# A nanobody meets a bacterial C_GCAxxG_C_C family protein

Our target is a bacterial protein of the C_GCAxxG_C_C family: MSRISLGDEKHKKGYSCSQAVACVFCDEMGLDEETVFKLTEGFGAGMADMQGVCGALSGAAMVIGMKNSTANLGQPDSKAATMKTVRELVAKFRDMNGSTICKDLKGMETGKVLRSCPGCIEDAIKLTEEALAKMEE

Our starting binder is a nanobody: QGQLVESGGGLVQPGGSLRLSCADAGDGFDIFFMAWYRQAPGKERELVARISSDGDPKYADFVKGRFTISRDNAKSTLYLQMNSLKPEDTAMYYCARIDILKDGQFYWGQGTRVTVSA

Folding the sequences together gives this model.
């Protein structure tokens, strides 16, 4: 089963956008699903009031951070590389959908949806898979 | 849960006031964010005001203190008090329920018409 299909299943069960994206990458993150589920819960609905970044992107950013960070607590040295990958992913998402902000994507100000929540999840999973594949090259 | 019913619209002179109501017959009114939107002829629908489940309001810039959004959770009713009305406030006004637990899913009422003219 593809990660996209699994993310759709999880979202239908009631996972938020952030949980649905991140939890299908537990193998790449090296974390159990319960932990990832808990860590991502607060990012749903644009950090709970639709004014923040799309939760699907927050989930993707967590996956990339877990995969790319060296976790050098004494001398942090991986932020630039992690943020570059996230910035590229976010830019592609923005080009595809017209915004990265929950309220814009859901049409809070206009009443016109730019991208559905299932669509945002699918897009973020695809972009995360692409980013991870590029990192292995 | 297509059970949002707006009322209170009508014809009013500039400078006048109206109070819009939106009754929500569905369960769980108190856990939703609620909002008022408006759509003038030939224009896109736009947010007027939003109120969180906790009662914290936010207003569009064009409101400029003229409108007050409020909610009565015991009656499952959303309100919009509109004062100092201007001709540019003429529009269909829609009540919306926003389910934050479903990633901001919207549910719309049928609208009530407000006309501001001399």
């Amino acid at each position: 089963m593809s990660r996209i299909s699994l993310g759709d299943e999880k979202h239908k069960k009631g996972y938020s956008c952030s949980q649905a994206v991140a939890c299908v990458f537990c193998d790449e993150m090296g974390l159990d699903e319960e932990t990832v589920f808990k860590l991502t819960e607060g990012f749903g609905a644009g950090m709970a009031d639709m004014q923040g970044v799309c939760g699907a992107l927050s989930g993707a950013a967590m996956v990339i951070g877990m995969k790319n960070s060296t976790a050098n607590l004494g001398q942090p040295d991986s932020k630039a590389a992690t943020m570059k990958t996230v910035r590229e992913l976010v830019a592609k998402f923005r080009d595809m959908n017209g915004s990265t902000i929950c309220k814009d994507l859901k049409g809070m100000e206009t009443g016109k949806v730019l991208r559905s929540c299932p669509g945002c999840i699918e897009d973020a999973i695809k972009l995360t898979e692409e980013a991870l594949a590029k990192m292995e090259e | 849960q297509g059970q949002l019913v707006e009322s209170g619209g009508g014809l009013v002179q500039p400078g006048g006031s109206l109070r819009l109501s939106c009754a929500d017959a569905g369960d769980g009114f108190d856990i939703f964010f609620m909002a008022w939107y408006r759509q003038a002829p030939g224009k896109e629908r736009e947010l007027v005001a939003r109120i969180s489940s906790d009662g914290d309001p936010k207003y569009a810039d064009f409101v400029k203190g003229r409108f007050t959004i409020s909610r009565d959770n015991a009656k499952s009713t959303l309100y919009l008090q509109m004062n100092s009305l201007k001709p540019e406030d003429t529009a269909m006004y829609y009540c919306a329920r926003i389910d934050i637990l479903k990633d901001g899913q919207f549910y719309w009422g049928q609208g009530t018409r407000v006309t501001v003219s001399a």

The site combines target helix residues, including His11, Cys17 and Cys117, with loops around Ala45 to Gln51 and Gly107 to Val113. Numbering runs sequentially along each chain and follows no antibody scheme. Every structure and outcome here is computed, and nothing is measured.

At the start, the binder's third hypervariable loop, CDR3, sets Asp103 against target His11 and Cys17, Ile100 against target Met50, and Phe106 against target Met108. Phe33 in CDR1 meets target Asp49, and Lys58 in CDR2 meets target Gln51. Framework residues Tyr37 and Leu47 hydrogen-bond to the target backbone at Met108 and Glu109. Each mutant is built on the running best binder and compared with it.

## CDR1 and CDR2

We begin with Gly28→His + Ser53→Gly, which outperforms the starting design in silico. Neither position touches the target steadily, before or after. Elsewhere, binder Phe33 gains contact with target Met108, and binder Lys58 forms a salt bridge with target Glu109, though it also nears the like charge of target Lys103. The benefit may be indirect, and we cannot assign it to either substitution. Both carry forward.

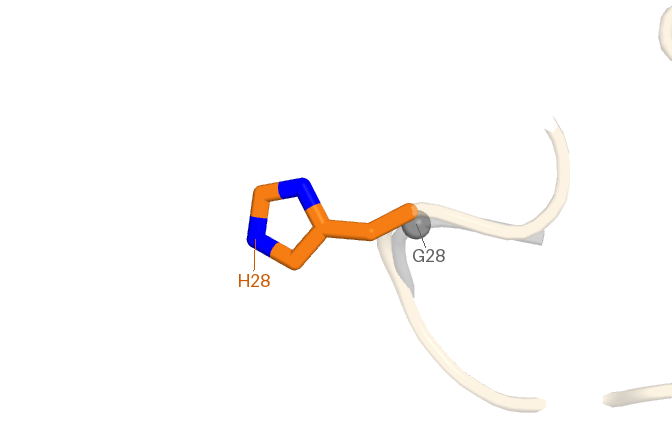
Gly28→His, with the old binder laid onto the new pose, the old side chain gray and the new orange; target residues, blue in close-ups, are too distant to appear. These views use one predicted model apiece and draw its polar contacts as dashes; the text counts only contacts that most of the models share.

Arg50→Ser + Lys58→Phe finishes level with the running best. In CDR2, position 50 only grazes target Met108 either way, while Phe58 trades the salt bridge for packing against target Glu109. Relief from the repulsion of target Lys103 may offset the loss. After a tie, we keep the running best.

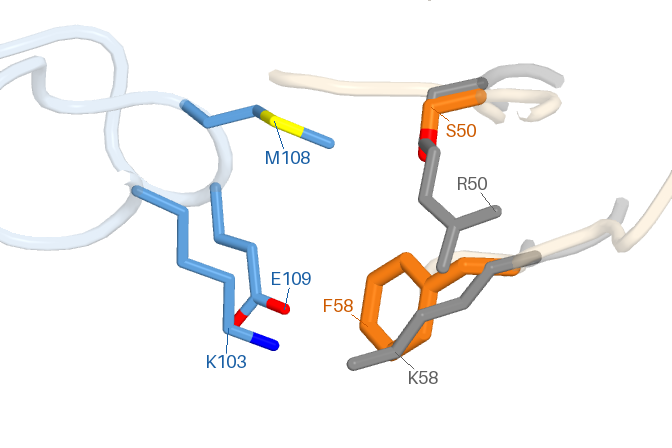
Arg50→Ser + Lys58→Phe beside target Lys103, Met108 and Glu109.

## CDR3 and the neighbouring loops

Gly104→Glu + Phe106→Trp comes out behind in the prediction. Glu104 hydrogen-bonds to the backbone of target Ala45, and Trp106 to that of target Lys106. However, binder Asp103 loses its hydrogen bond to target His11 and its packing on Ser16. The larger side chains may win their contacts by displacing more useful ones.

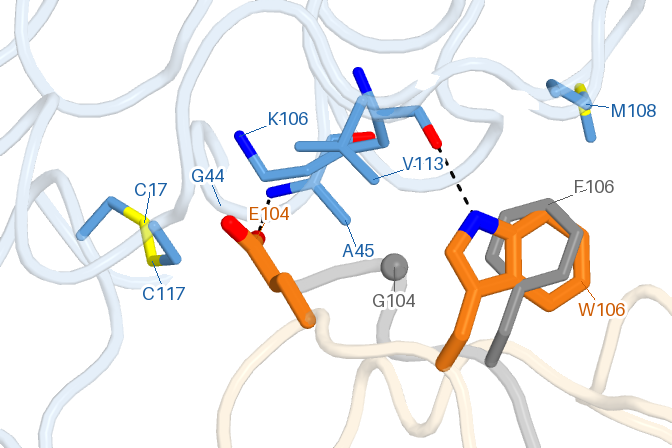
Gly104→Glu + Phe106→Trp among target Ala45, Lys106, Met108 and Cys117.

Phe33→Arg + Arg50→Lys underperforms in silico. The binder's Phe33 ring normally lies against target Asp49 and Met108, and a flexible, charged arginine may replace that flat surface poorly. This mutant has no reliable pose, so its contacts cannot tell us.

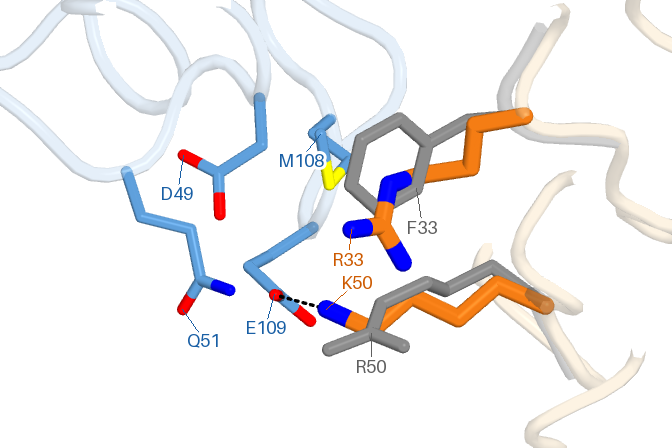
Phe33→Arg + Arg50→Lys with target Asp49, Gln51, Met108 and Glu109.

With Asp103→Ser + Phe106→Tyr, the design falls far behind in the prediction, and its placement becomes uncertain. In the running best, Asp103 hydrogen-bonds to target His11 and the Cys17 backbone while nestling against Ser16, Cys17 and Cys117. A carboxylate can accept several hydrogen bonds at once, which the shorter, neutral serine probably cannot match.

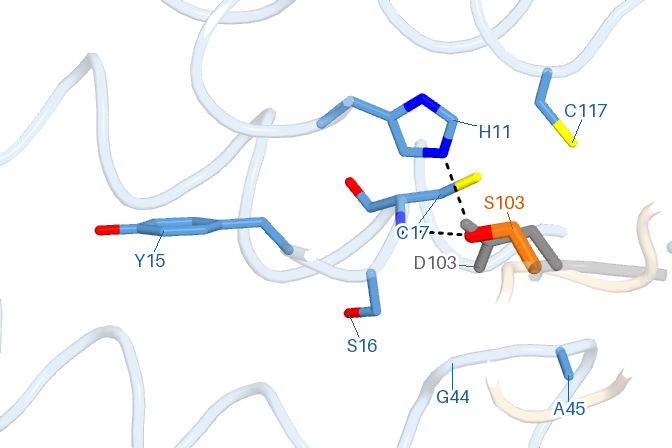
Asp103→Ser with target His11, Ser16, Cys17 and Cys117.

Phe33→Tyr + Asp56→Thr makes no clear difference in silico. Tyr33 keeps the ring's packing and adds hydrogen bonds to target Gln51 and the Asp49 backbone, while position 56 stays off the interface. Binder Arg50 gains a salt bridge with target Glu109, but binder Ile100 loses target Ala48. Extra hydrogen bonds, then, need not improve a design.

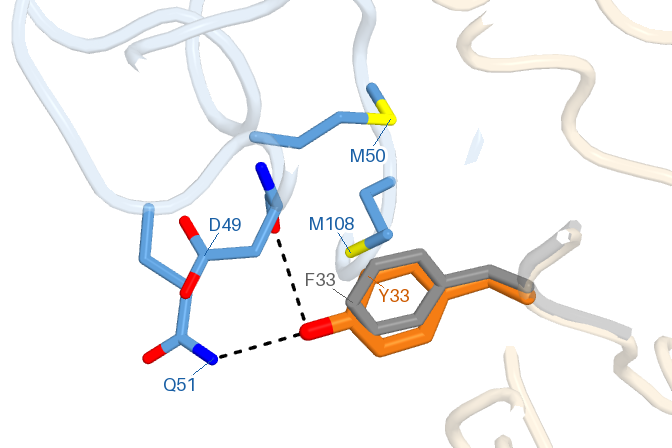
Phe33→Tyr beside target Asp49, Met50, Gln51 and Met108.

Lys58→Asn + Asp103→Lys underperforms by a wide margin in silico, leaving no trustworthy pose. It removes the binder's salt bridge to target Glu109 and puts a long, positive side chain where aspartate accepts hydrogen bonds. Either change could hurt.

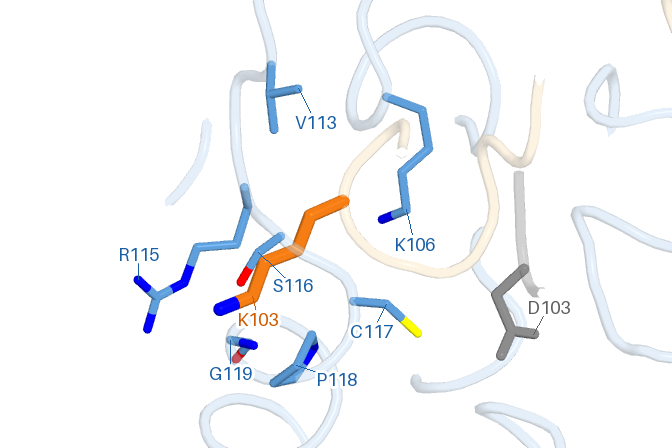
Asp103→Lys, with the mutant laid onto the earlier design's pose, near target Lys106, Arg115 and Cys117.

Asp103→Ser + Gly104→His comes out far behind in the prediction and cannot be placed with confidence. The carboxylate facing target His11 is gone again. Histidine also adds bulk where glycine just brushes target Met50 and Lys106, and it may restrict the loop's shape.

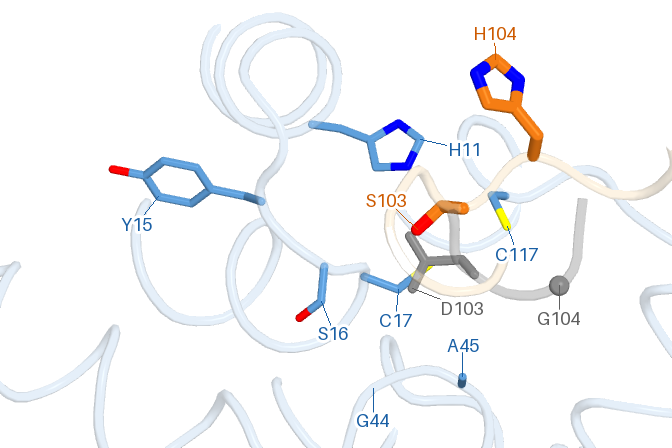
Asp103→Ser + Gly104→His with target His11, Cys17, Ala45 and Cys117.

Next, Ile100→Asn + Asp103→Glu underperforms heavily in silico, with no dependable pose. Asparagine brings a polar group to where isoleucine covers target Ala45, Ala48 and Met50. Glutamate keeps the charge at 103 but is one carbon longer. Reach may matter here, although losing the isoleucine could also explain the result.

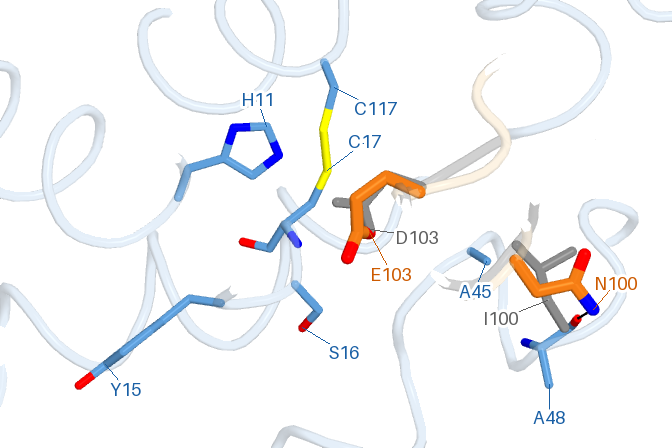
Ile100→Asn + Asp103→Glu with target His11, Cys17, Ala45 and Ala48.

Ile100→Leu + Gln105→Glu ties with the running best. Leu100 holds target Ala45 and Met50 but lets go of Ala48, and position 105 makes no lasting contact either way. This nonpolar patch seems to accept either aliphatic shape.

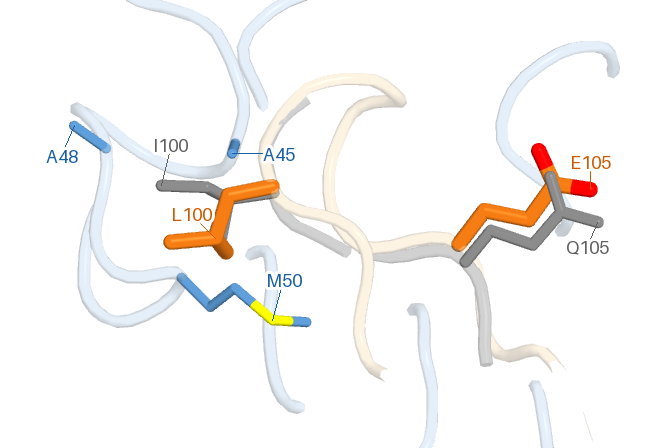
Ile100→Leu + Gln105→Glu with target Ala45, Ala48 and Met50.

The prediction puts Phe33→His + Asp103→Val far behind, without a settled pose. Valine's side chain cannot make aspartate's hydrogen bonds, and histidine offers target Asp49 and Met108 a smaller, more polar ring. Both could contribute.

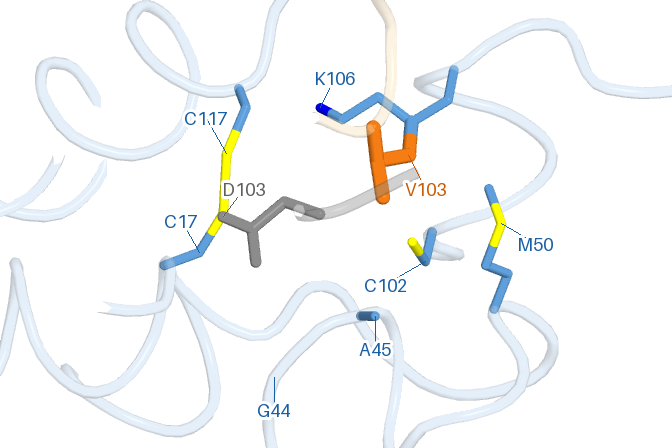
Asp103→Val with target Cys17, Ala45, Met50 and Cys117.

Ile100→Phe + Asp103→Tyr also underperforms badly in silico. Aromatic rings replace the smaller side chains facing target Met50 and His11. Crowding and the missing carboxylate are plausible causes, but the pose is too uncertain to say.

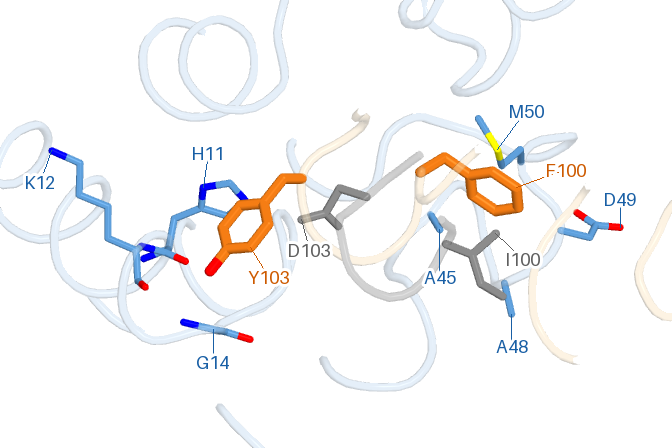
Ile100→Phe + Asp103→Tyr, with the mutant laid onto the earlier design's pose, near target His11, Ala45, Ala48 and Met50.

## CDR1 at target Asp49

Phe32→Asn + Phe33→Tyr comes out ahead in the prediction and becomes the running best. Position 32 has no steady contact before or after. Tyr33 again adds hydrogen bonds to target Gln51 and the Asp49 backbone. Farther away, binder Asp103 gains a hydrogen bond to the target's Ala45 backbone, and binder Tyr37 reaches target Gly111. The same tyrosine only ties when paired with Asp56→Thr, so we cannot credit it alone.

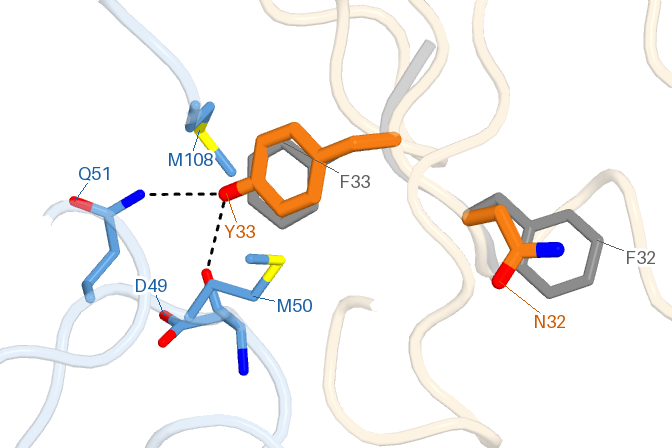
Phe32→Asn + Phe33→Tyr with target Asp49, Met50, Gln51 and Met108.

Tyr33→Phe + Lys102→Arg is about even in silico. Phe33 gives up the hydroxyl's bonds but rests on target Asp49, Met50 and Met108, while position 102 remains out of steady contact. This suggests that the ring matters more than its hydroxyl. The running best keeps Tyr33.

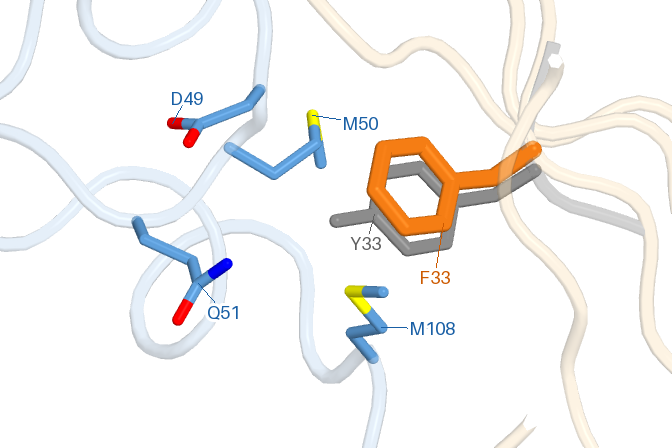
Tyr33→Phe beside target Asp49, Met50, Gln51 and Met108.

## Along CDR3

Asp56→Thr + Phe106→Thr leaves the prediction essentially unchanged. Position 56 still has no regular partner. Binder Phe106 lies against target Lys106 and Met108, whereas threonine only skims that lysine, so this ring appears dispensable.

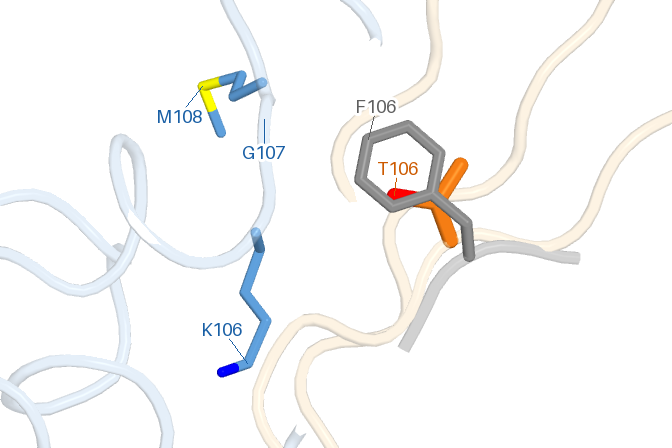
Phe106→Thr beside target Lys106, Gly107 and Met108.

Tyr33→Leu + Asp103→Tyr lands far behind in the prediction, with no reliable pose. The binder loses both its ring at target Asp49 and its carboxylate at target His11, Cys17 and Ala45. The pattern so far points to the carboxylate, though this pair cannot separate the two.

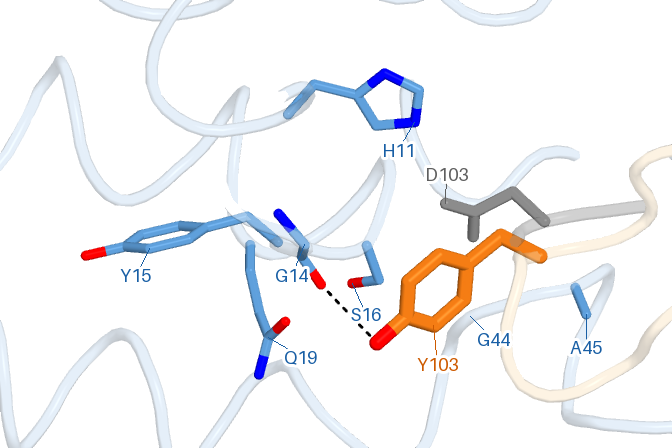
Asp103→Tyr with target His11, Tyr15, Ser16 and Ala45.

Ile98→His + Phe106→Leu outperforms the running best by a large margin in silico, and both substitutions are kept. His98 retains isoleucine's contacts with target Met50 and Met108 and adds target Lys106. Binder Leu106 leaves the phenylalanine's partners for target Gly111 and Val113, a natural match for an aliphatic side chain. In the framework, Tyr37 gains packing on target Thr110 and a hydrogen bond to the Gly111 backbone, and binder Trp108 also meets that glycine. Together, the substitutions may let this target loop settle closer to the framework.

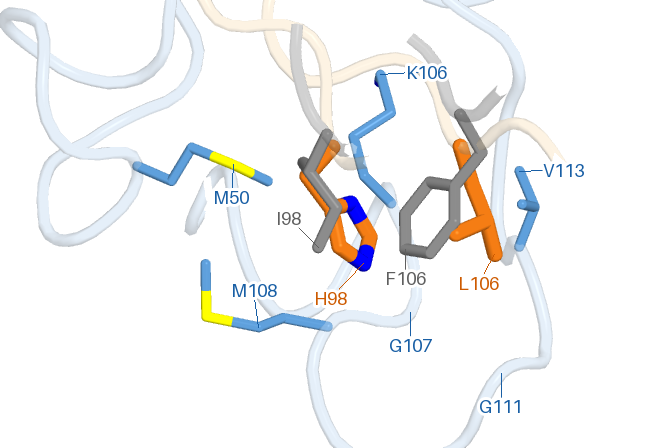
Ile98→His + Phe106→Leu among target Met50, Lys106, Met108, Gly111 and Val113.

## The whole interface

That mutant is the best overall, far ahead of the start in the prediction and with a confidently modelled interface. It carries Gly28→His + Phe32→Asn + Phe33→Tyr + Ser53→Gly + Ile98→His + Phe106→Leu.

Here is its sequence: QGQLVESGGGLVQPGGSLRLSCADAGDHFDINYMAWYRQAPGKERELVARISGDGDPKYADFVKGRFTISRDNAKSTLYLQMNSLKPEDTAMYYCARHDILKDGQLYWGQGTRVTVSA

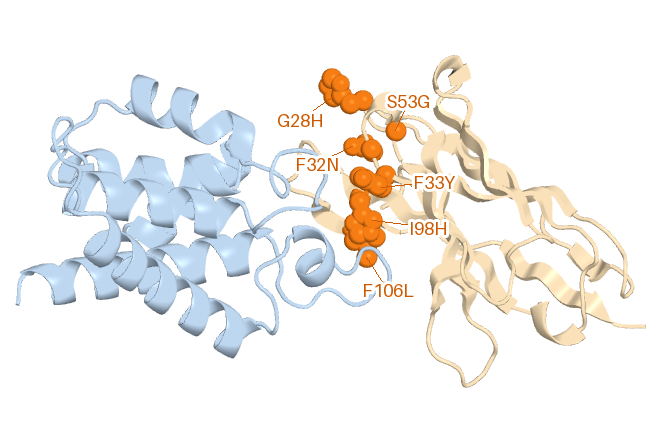
The final complex, with the target pale blue, the binder pale orange and side chains that differ from the start as orange spheres.

So what does this target want? Most consistently, the predictions favor aspartate at binder position 103, hydrogen-bonded to target His11 and the backbone of Cys17 and Ala45. They also favor phenylalanine or tyrosine at 33, against target Asp49 and Met108, and isoleucine or leucine at 100, over target Ala45 and Met50.

Along the target stretch from Lys106 to Val113, they favor binder His98 and Leu106 as a pair. In the final model, binder Tyr37, Leu47 and Trp108 line this stretch too, while binder Glu44 and Lys58 form salt bridges with target Lys112 and Glu109, respectively. Of those five, only Lys58 is varied, and it appears replaceable by phenylalanine.

The predictions disfavor the bulky Glu104 and Trp106 combination, and Arg33 paired with Lys50. Above all, they argue against replacing Asp103: every mutant that does so falls far behind, although each also carries a second substitution.